# Reshaping a minibinder for ribulose-phosphate 3-epimerase

The target is a ribulose-phosphate 3-epimerase from the Terrabacteria group, possibly just one domain of it: MLLCPSMMCADYGNLRSEVQALDAAGADVFHCDVMDGSFVPNIAMGLMDIKAVRSATNKPVDCHLMIEEPSRSVNLFLDAGVDLIYIHPESERYCVKTLAAIRDGGAKAGIAINPDTSIASVEELLNEVDYVMVMTVNPGFAGQAFIEF

The starting binder has 75 residues: MTDQEKVLEILKDVIKDDPDSDVSEKGNTIDAIMSRDHVSKFLAELKKRFDTMFMMRMQPKGPDGYYAIEIKFNQ

Predicted structure:
Amino acid sequence: MLLCPSMMCADYGNLRSEVQALDAAGADVFHCDVMDGSFVPNIAMGLMDIKAVRSATNKPVDCHLMIEEPSRSVNLFLDAGVDLIYIHPESERYCVKTLAAIRDGGAKAGIAINPDTSIASVEELLNEVDYVMVMTVNPGFAGQAFIEF
Amino acid sequence: MTDQEKVLEILKDVIKDDPDSDVSEKGNTIDAIMSRDHVSKFLAELKKRFDTMFMMRMQPKGPDGYYAIEIKFNQ
Repeated sequence: MLLCPSMMCADYGNLRSEVQALDAAGADVFHCDVMDGSFVPNIAMGLMDIKAVRSATNKPVDCHLMIEEPSRSVNLFLDAGVDLIYIHPESERYCVKTLAAIRDGGAKAGIAINPDTSIASVEELLNEVDYVMVMTVNPGFAGQAFIEF
Repeated sequence: MTDQEKVLEILKDVIKDDPDSDVSEKGNTIDAIMSRDHVSKFLAELKKRFDTMFMMRMQPKGPDGYYAIEIKFNQ
């Protein structure tokens, strides 16, 4: 069984302990949702949060970048030691270069799409990625579903 | 029914009339080979049935418009 906890739902007062407990409980991948408040109407998980997760586990860490113009910052996430980075193809004009930079930096690359996305419209991107994230919820809302009062 | 069992049923139904398509299951993983049009139908069915996200490998399989798809499930 594959366990992929969402770090947006972690106890941010005890993030290291949360990651260590999830690792010991058999988590397989630590999933980080990054939101810039522009691409989606929420702001969540910055680079320092991801570095804290990275430092607390040897397990794979992936990042879903819900940010405008990810090419401007993707190297920061690579330097943090993430293993897989997803970007939205609509978030910048030439995302092929960004996807290539992810893979050249030693991480797996992915795109996040919704089910309405035409496969023809992303077909050439499929040669540049390792994974596709299909979201049946709007970007940013999946994290909100895990964050209750 | 588990999400994995539901997805497998959807895939079998989507590809049922295409002898060049295939779907198989091993452990927590489903593997499929299907046309571009069937991928689109499959994604539309996921939207109808689920309120979550799916992580897939999706790679072109030769020059004939088919794709190899791998889906891993959390329980």

The binder's third strand pairs with the target's backbone at Val132 and Val134, and the loop before it bonds to target Thr136. Its second helix covers the target's Pro115 and Ile119, with salt bridges to Asp116 and Glu123, while its fourth strand reaches target Leu126.

Every structure and outcome here is a computer prediction, with nothing measured in the lab. Each round makes replacements in the template, meaning the best binder so far.

## 1. Leucine 43 to histidine, lysine 72 to glutamine

Leu43, in the second helix, rests on the target's Pro115 and Val134, while Lys72, in the fourth strand, has no steady partner. Does the variant hold on as well as the template?

No, it is predicted to hold less well, and no reliable binding position emerges. Polar histidine may suit that greasy patch poorly, though the two replacements cannot be separated.

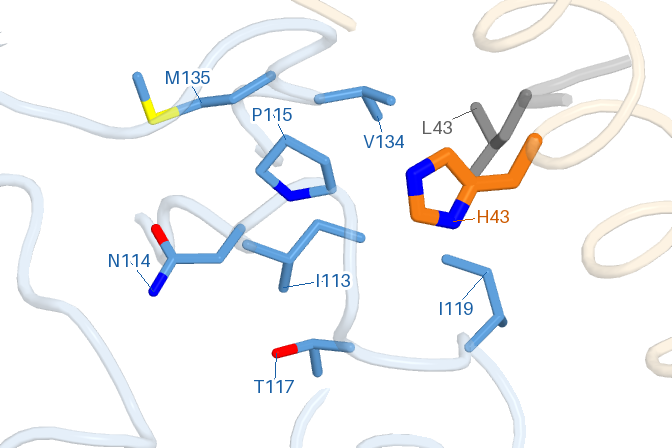
Leucine 43 to histidine near target Pro115 and Val134, with the old side chain gray, the new one orange and target residues blue. The close-ups each come from a single predicted structure, whose polar contacts are dashed; the text goes by what most predictions agree on, which may be fewer bonds.

## 2. Methionine 53 to leucine, arginine 57 to leucine

In the third strand, Met53 touches the target's His31, Met133 and Met135, and Arg57 lies against target Tyr131. Do two leucines weaken or strengthen the association?

They are predicted to weaken it, leaving the placement uncertain. Leucine may lack the reach of either long, flexible original.

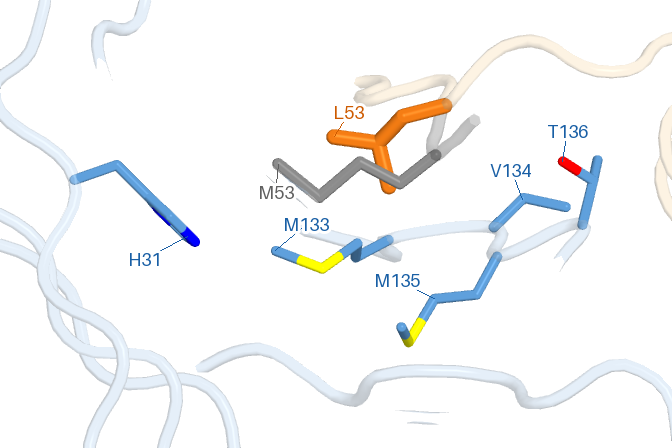
Methionine 53 to leucine beside target His31, Met133 and Met135.

## 3. Alanine 44 to glutamate

Ala44 sits in the second helix without a lasting target contact. Is glutamate likely to gain or lose affinity?

A loss is expected, and the binder finds no convincing pose. No existing contact explains this, but the new negative charge could repel the target's nearby Asp116.

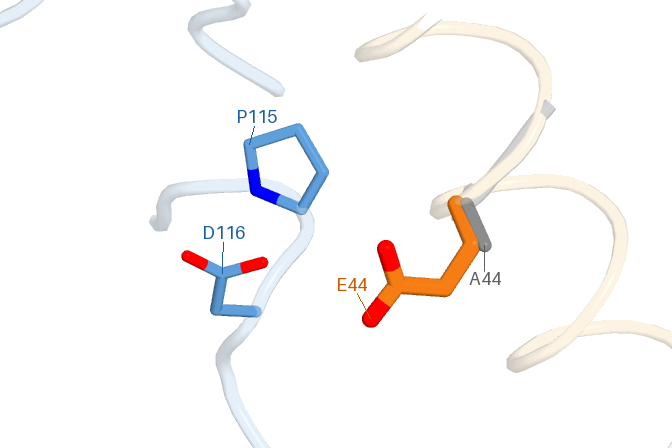
Alanine 44 to glutamate, overlaid on the template's pose, near target Pro115 and Asp116.

## 4. Tyrosine 67 to histidine, asparagine 74 to aspartate

Tyr67, in the fourth strand, touches the target's Ile119, Glu123 and Leu126 and hydrogen-bonds to Glu123. Asn74, in the tail, meets target Leu2. What do these replacements do to affinity?

They reduce predicted affinity, and the docking becomes doubtful. A smaller, more polar ring may cover the target's helical surface less well, or aspartate may be uncomfortable beside a leucine.

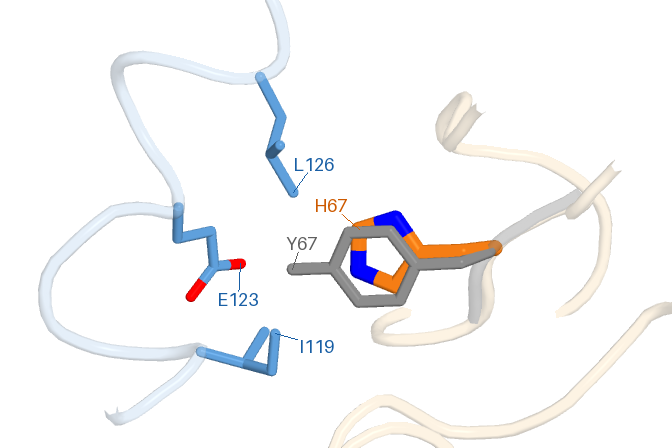
Tyrosine 67 to histidine, overlaid on the template's pose, with target Ile119, Glu123 and Leu126.

## 5. Threonine 52 to valine

Thr52, in the loop before the third strand, uses its backbone to hydrogen-bond with target Thr136. Does valine make a tighter or looser binder?

A looser one, the prediction says, with no dependable pose. Valine has the same backbone and nearly the same shape, so the contacts offer no explanation. Perhaps threonine's hydroxyl helps set the loop's shape.

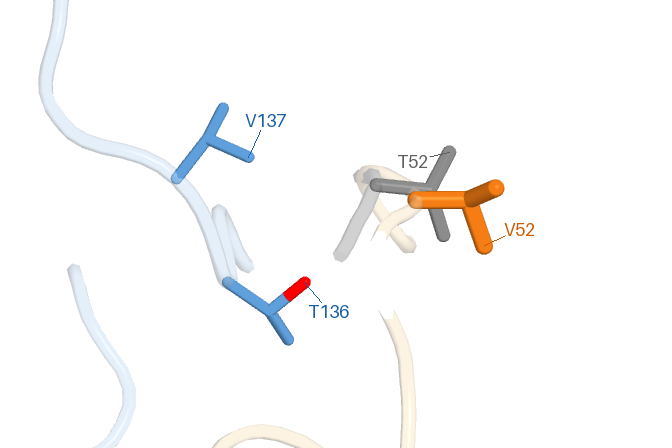
Threonine 52 to valine beside target Thr136 and Val137.

## 6. Threonine 52 to valine, methionine 56 to leucine

Thr52 bonds to target Thr136, while Met56, in the third strand, pairs with the backbone of target Val132 and leans on Val134. Does this variant keep the template's grip?

No, its modelled grip is poorer and its position unresolved. Valine 52 already scores a loss alone, so this says little about leucine 56.

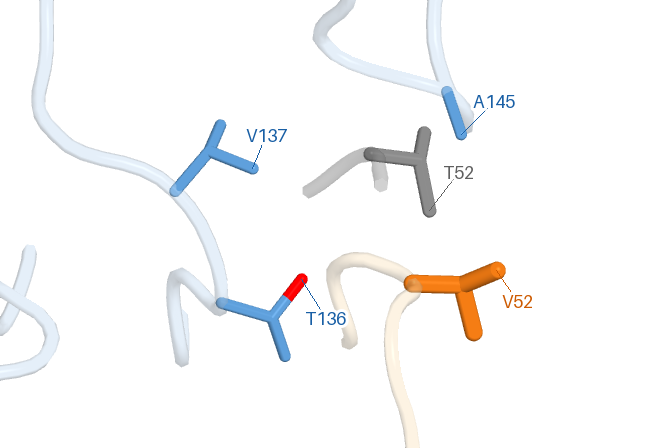
Threonine 52 to valine near target Thr136, Val137 and Ala145.

## 7. Phenylalanine 50 to serine, methionine 53 to tyrosine

The loop residue Phe50 bonds through its backbone to target Thr136, and Met53 nestles among the target's His31, Met133 and Met135. Is the association strengthened or weakened?

It is computed to weaken, with no trustworthy arrangement of the chains. Serine could loosen the loop, or tyrosine's rigid ring could fit badly where methionine can bend.

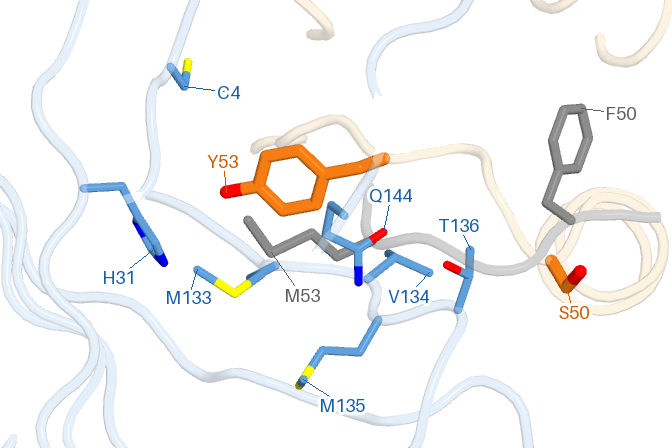
Phenylalanine 50 to serine and methionine 53 to tyrosine, with target His31, Met133, Met135 and Thr136.

## 8. Asparagine 28 to tryptophan, arginine 36 to lysine

Asn28, in a loop, only grazes target Met1. Arg36, in the second helix, rests on target Ile119 and forms a salt bridge with Glu123. Should we expect affinity to rise or fall?

It is predicted to fall, and the pose is unclear. Lysine keeps the charge but lacks arginine's broad hydrogen-bonding tip, although the bulky tryptophan could equally be responsible.

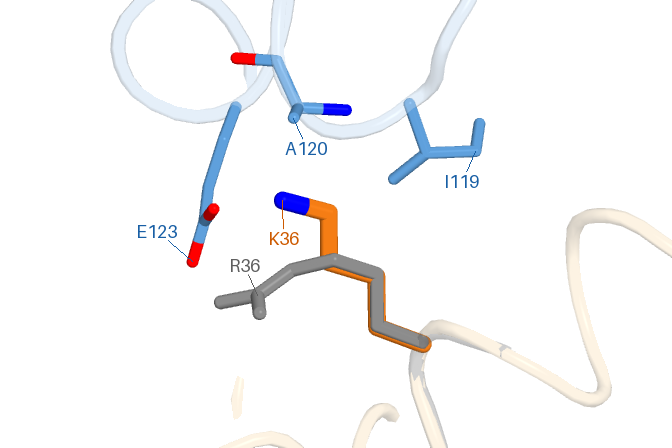
Arginine 36 to lysine, overlaid on the template's pose, near target Ile119 and Glu123.

## 9. Methionine 58 to glutamine, asparagine 74 to histidine

Met58, in the third strand, lies against the target's Leu126 and Val132, and Asn74 touches target Leu2. How does this pair affect affinity?

Computed affinity drops, and the binder has no well-defined seat. Glutamine's amide may be a poor neighbor for those hydrophobic side chains, but histidine's share is unknown.

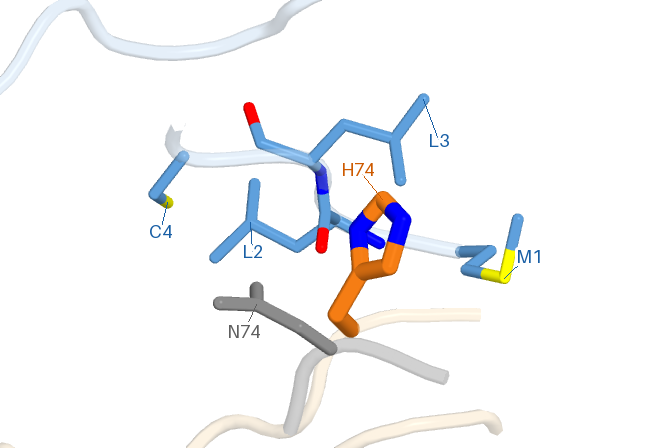
Asparagine 74 to histidine, overlaid on the template's pose, beside target Met1 through Cys4.

## 10. Leucine 43 to isoleucine, proline 60 to valine

Leu43 contacts the target's Pro115 and Val134, and Pro60, in the third strand, contacts target Leu126. Is the variant tighter or looser than the template?

It is modelled as looser, without a credible pose. Both positions stay hydrophobic, so shape may matter: isoleucine branches closer to the helix backbone, and valine lacks proline's constraining ring.

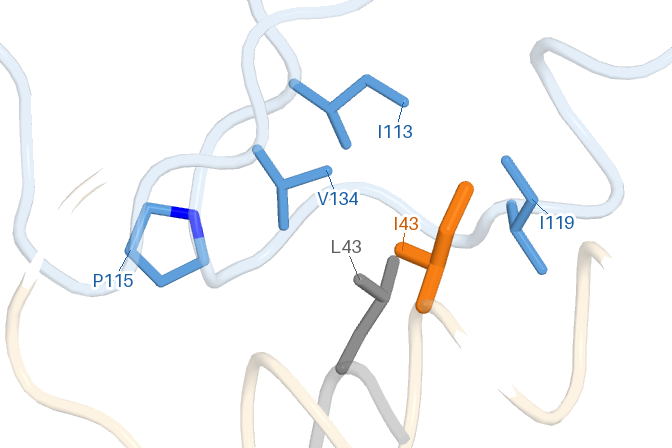
Leucine 43 to isoleucine among target Ile113, Pro115, Ile119 and Val134.

## 11. Phenylalanine 54 to tyrosine, tyrosine 67 to methionine

Phe54, in the third strand, pairs with the backbone of target Val134 and touches Thr136. Tyr67 spans the target's Ile119, Glu123 and Leu126. Does the binder still hold on as well?

No, the predicted hold slackens and the placement is ambiguous. The added hydroxyl at 54 may be hard to accommodate, or position 67 may miss its ring.

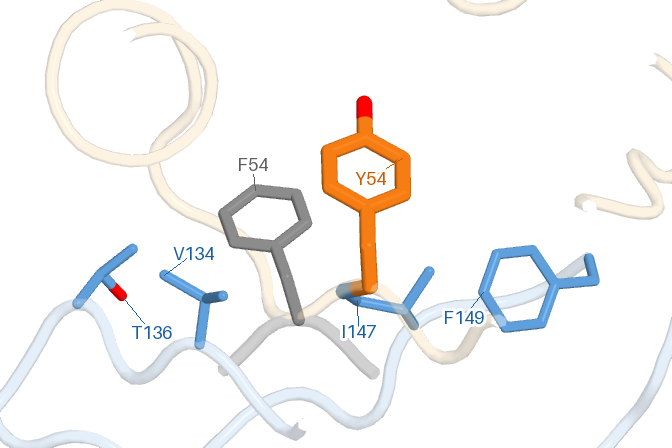
Phenylalanine 54 to tyrosine near target Val134, Thr136, Ile147 and Phe149.

## 12. Proline 60 to glutamate

Pro60 sits against target Leu126. Does glutamate weaken or strengthen the association?

It weakens it in the prediction, and no clear binding mode appears. A charged group probably makes a poor partner for that leucine.

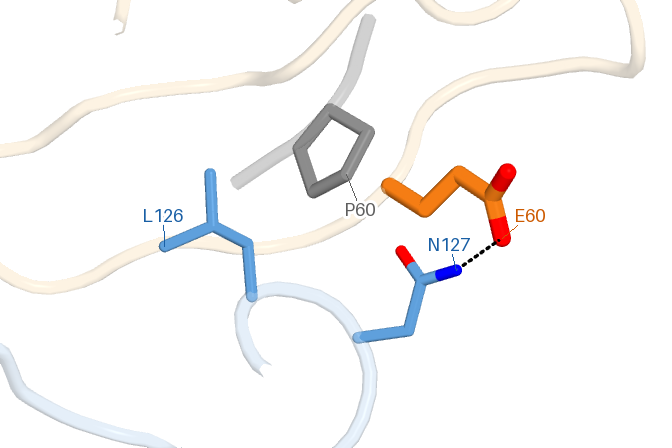
Proline 60 to glutamate beside target Leu126 and Asn127.

## 13. Methionine 56 to leucine, methionine 58 to valine

Met56 pairs with target Val132 and touches Val134, while Met58 contacts the target's Leu126 and Val132. Is the variant likely to gain or lose affinity?

It shows a large predicted gain and becomes the template. Leu56 keeps the backbone bond to target Val132, and Val58 adds one to target Asp130, although both give up the methionines' side-chain packing.

The whole binder shifts. Its Val39 moves from target Ile119 to Leu126. Its Arg36 leaves Ile119 and loses the salt bridge, yet stays against target Glu123, which now also has the binder's like-charged Asp37 nearby. Shorter side chains, including strand-friendly valine, plausibly let the strands pair further along, but neither replacement can take the credit alone.

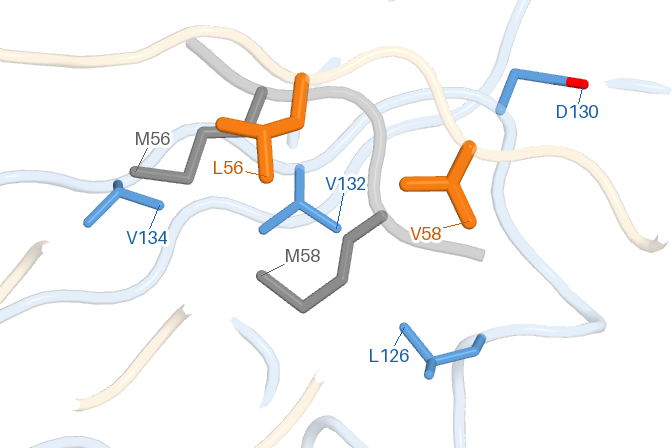
Methionine 56 to leucine and methionine 58 to valine, with target Leu126, Asp130, Val132 and Val134.

## 14. Methionine 55 to isoleucine

Met55, midway along the third strand, touches target Tyr86. What does isoleucine do to affinity?

It raises predicted affinity greatly, and this variant is the new template. Ile55 rests on the target's Met133 and Phe146 instead. Its branched side chain favors an extended backbone, so it probably steadies the paired strand while supplying hydrophobic contact.

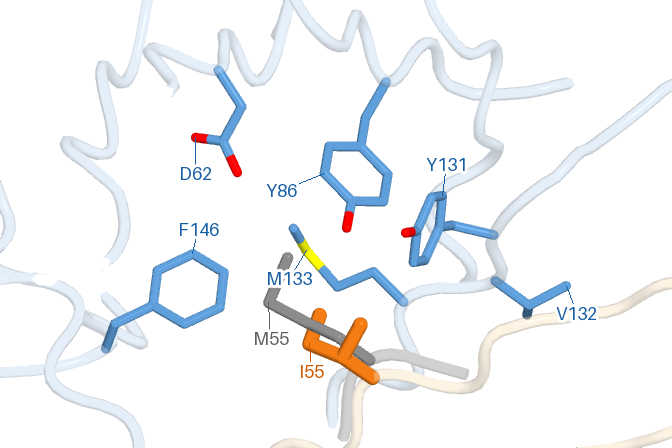
Methionine 55 to isoleucine near target Tyr86, Met133 and Phe146.

## 15. Arginine 36 to isoleucine

Arg36 now lies along target Glu123 and hydrogen-bonds to its backbone. Is the isoleucine variant tighter or looser?

It is predicted to be far looser and no longer docks convincingly, so arginine stays. Isoleucine cannot make that side-chain hydrogen bond, and this acidic stretch of the target likely favors a long, positive partner.

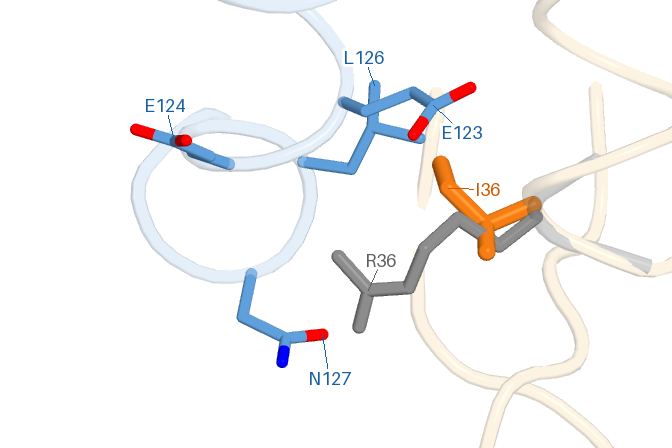
Arginine 36 to isoleucine, overlaid on the template's pose, with target Glu123, Glu124, Leu126 and Asn127.

## 16. Lysine 47 to phenylalanine, tyrosine 67 to phenylalanine

Lys47, in the second helix, hydrogen-bonds to the target's backbone at Asn114, Pro115 and Thr117, and touches Pro115 and Ile119. Tyr67 now meets the target's Leu126 and Asn127, hydrogen-bonding to the latter. Does the variant hold on as well as before?

Yes, and it is predicted to hold better, so both replacements join the template. Phe47 settles among the target's Ile113, Asn114, Pro115, Ile119, Val134 and Thr136. Phe67 keeps its packing without the hydrogen bond, and the binder's Arg36 now bonds to target Asn127.

Elsewhere, Leu43 gains target Ile113 and Leu56 gains target Val134, while Ile55 loses target Phe146. Filling a largely hydrophobic pocket at 47 may outweigh the lost polar bonds, though neither replacement is tested alone.

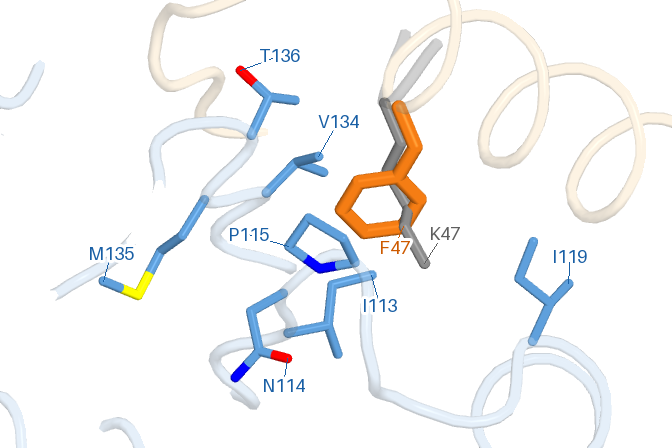
Lysine 47 to phenylalanine among target Ile113, Pro115, Ile119, Val134 and Thr136.

## 17. Alanine 44 to isoleucine, proline 60 to threonine

Ala44 only brushes target Ile119, and Pro60 has just a glancing contact with target Asn127. Does the pair strengthen or weaken the association?

Neither: predicted binding is about the same, and the template stays. Ile44 now leans on target Ile119 and Thr60 hydrogen-bonds to target Asn127. These contacts may be too peripheral to matter, or a gain at one may offset a cost at the other.

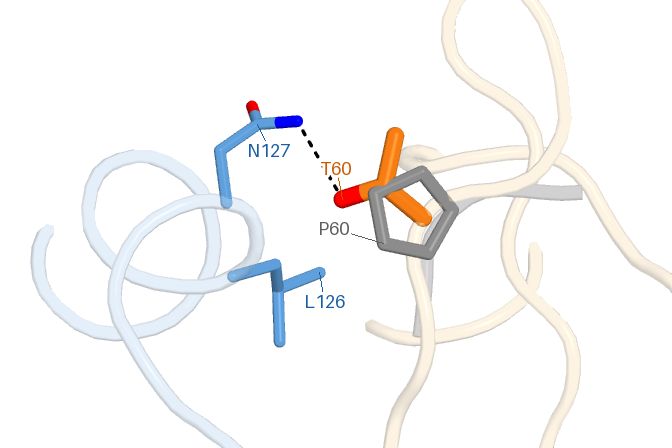
Proline 60 to threonine beside target Leu126 and Asn127.

## What this target wants

The best design comes from round 16 and carries Phe47, Ile55, Leu56, Val58 and Phe67. It has a confidently modelled interface and is predicted to bind far better than the start.

Its sequence is: MTDQEKVLEILKDVIKDDPDSDVSEKGNTIDAIMSRDHVSKFLAELFKRFDTMFILRVQPKGPDGYFAIEIKFNQ

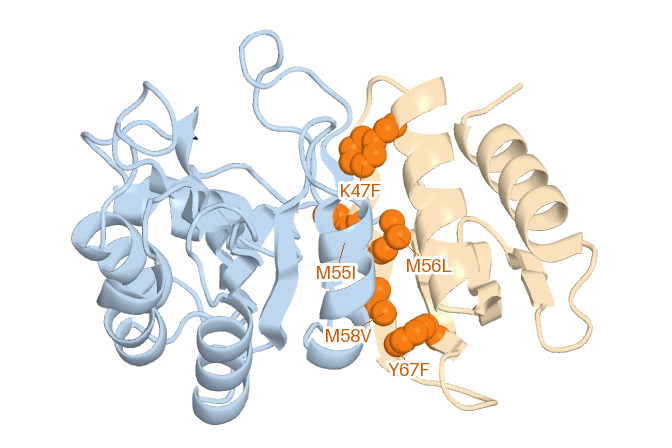
The final complex, with the target pale blue, the binder pale orange and side chains that differ from the start as orange spheres.

Above all, the predictions favor a well-paired strand. The binder's Phe54, Leu56 and Val58 bond to the target's backbone at Val134, Val132 and Asp130. Branched hydrophobic side chains are preferred over methionine at 55 and, as a pair, at 56 and 58. Flanking support comes from Thr52 on target Thr136, Met53 on target Met133, Ala145 and Ile147, and Arg57 on target Tyr131.

They also favor hydrophobic cover beside that strand: Leu43 and an aromatic ring at 47 over the target's Ile113 patch, with Val39 and a ring at 67 against target Leu126. At the polar edge, they favor arginine at 36, reaching the target's Glu123 and Asn127.

The predictions argue against isoleucine at 36 and, at least in the starting pose, valine at 52 or glutamate at 44 or 60. Polar replacements at 43 and 58 also look unpromising, though they appear only in pairs.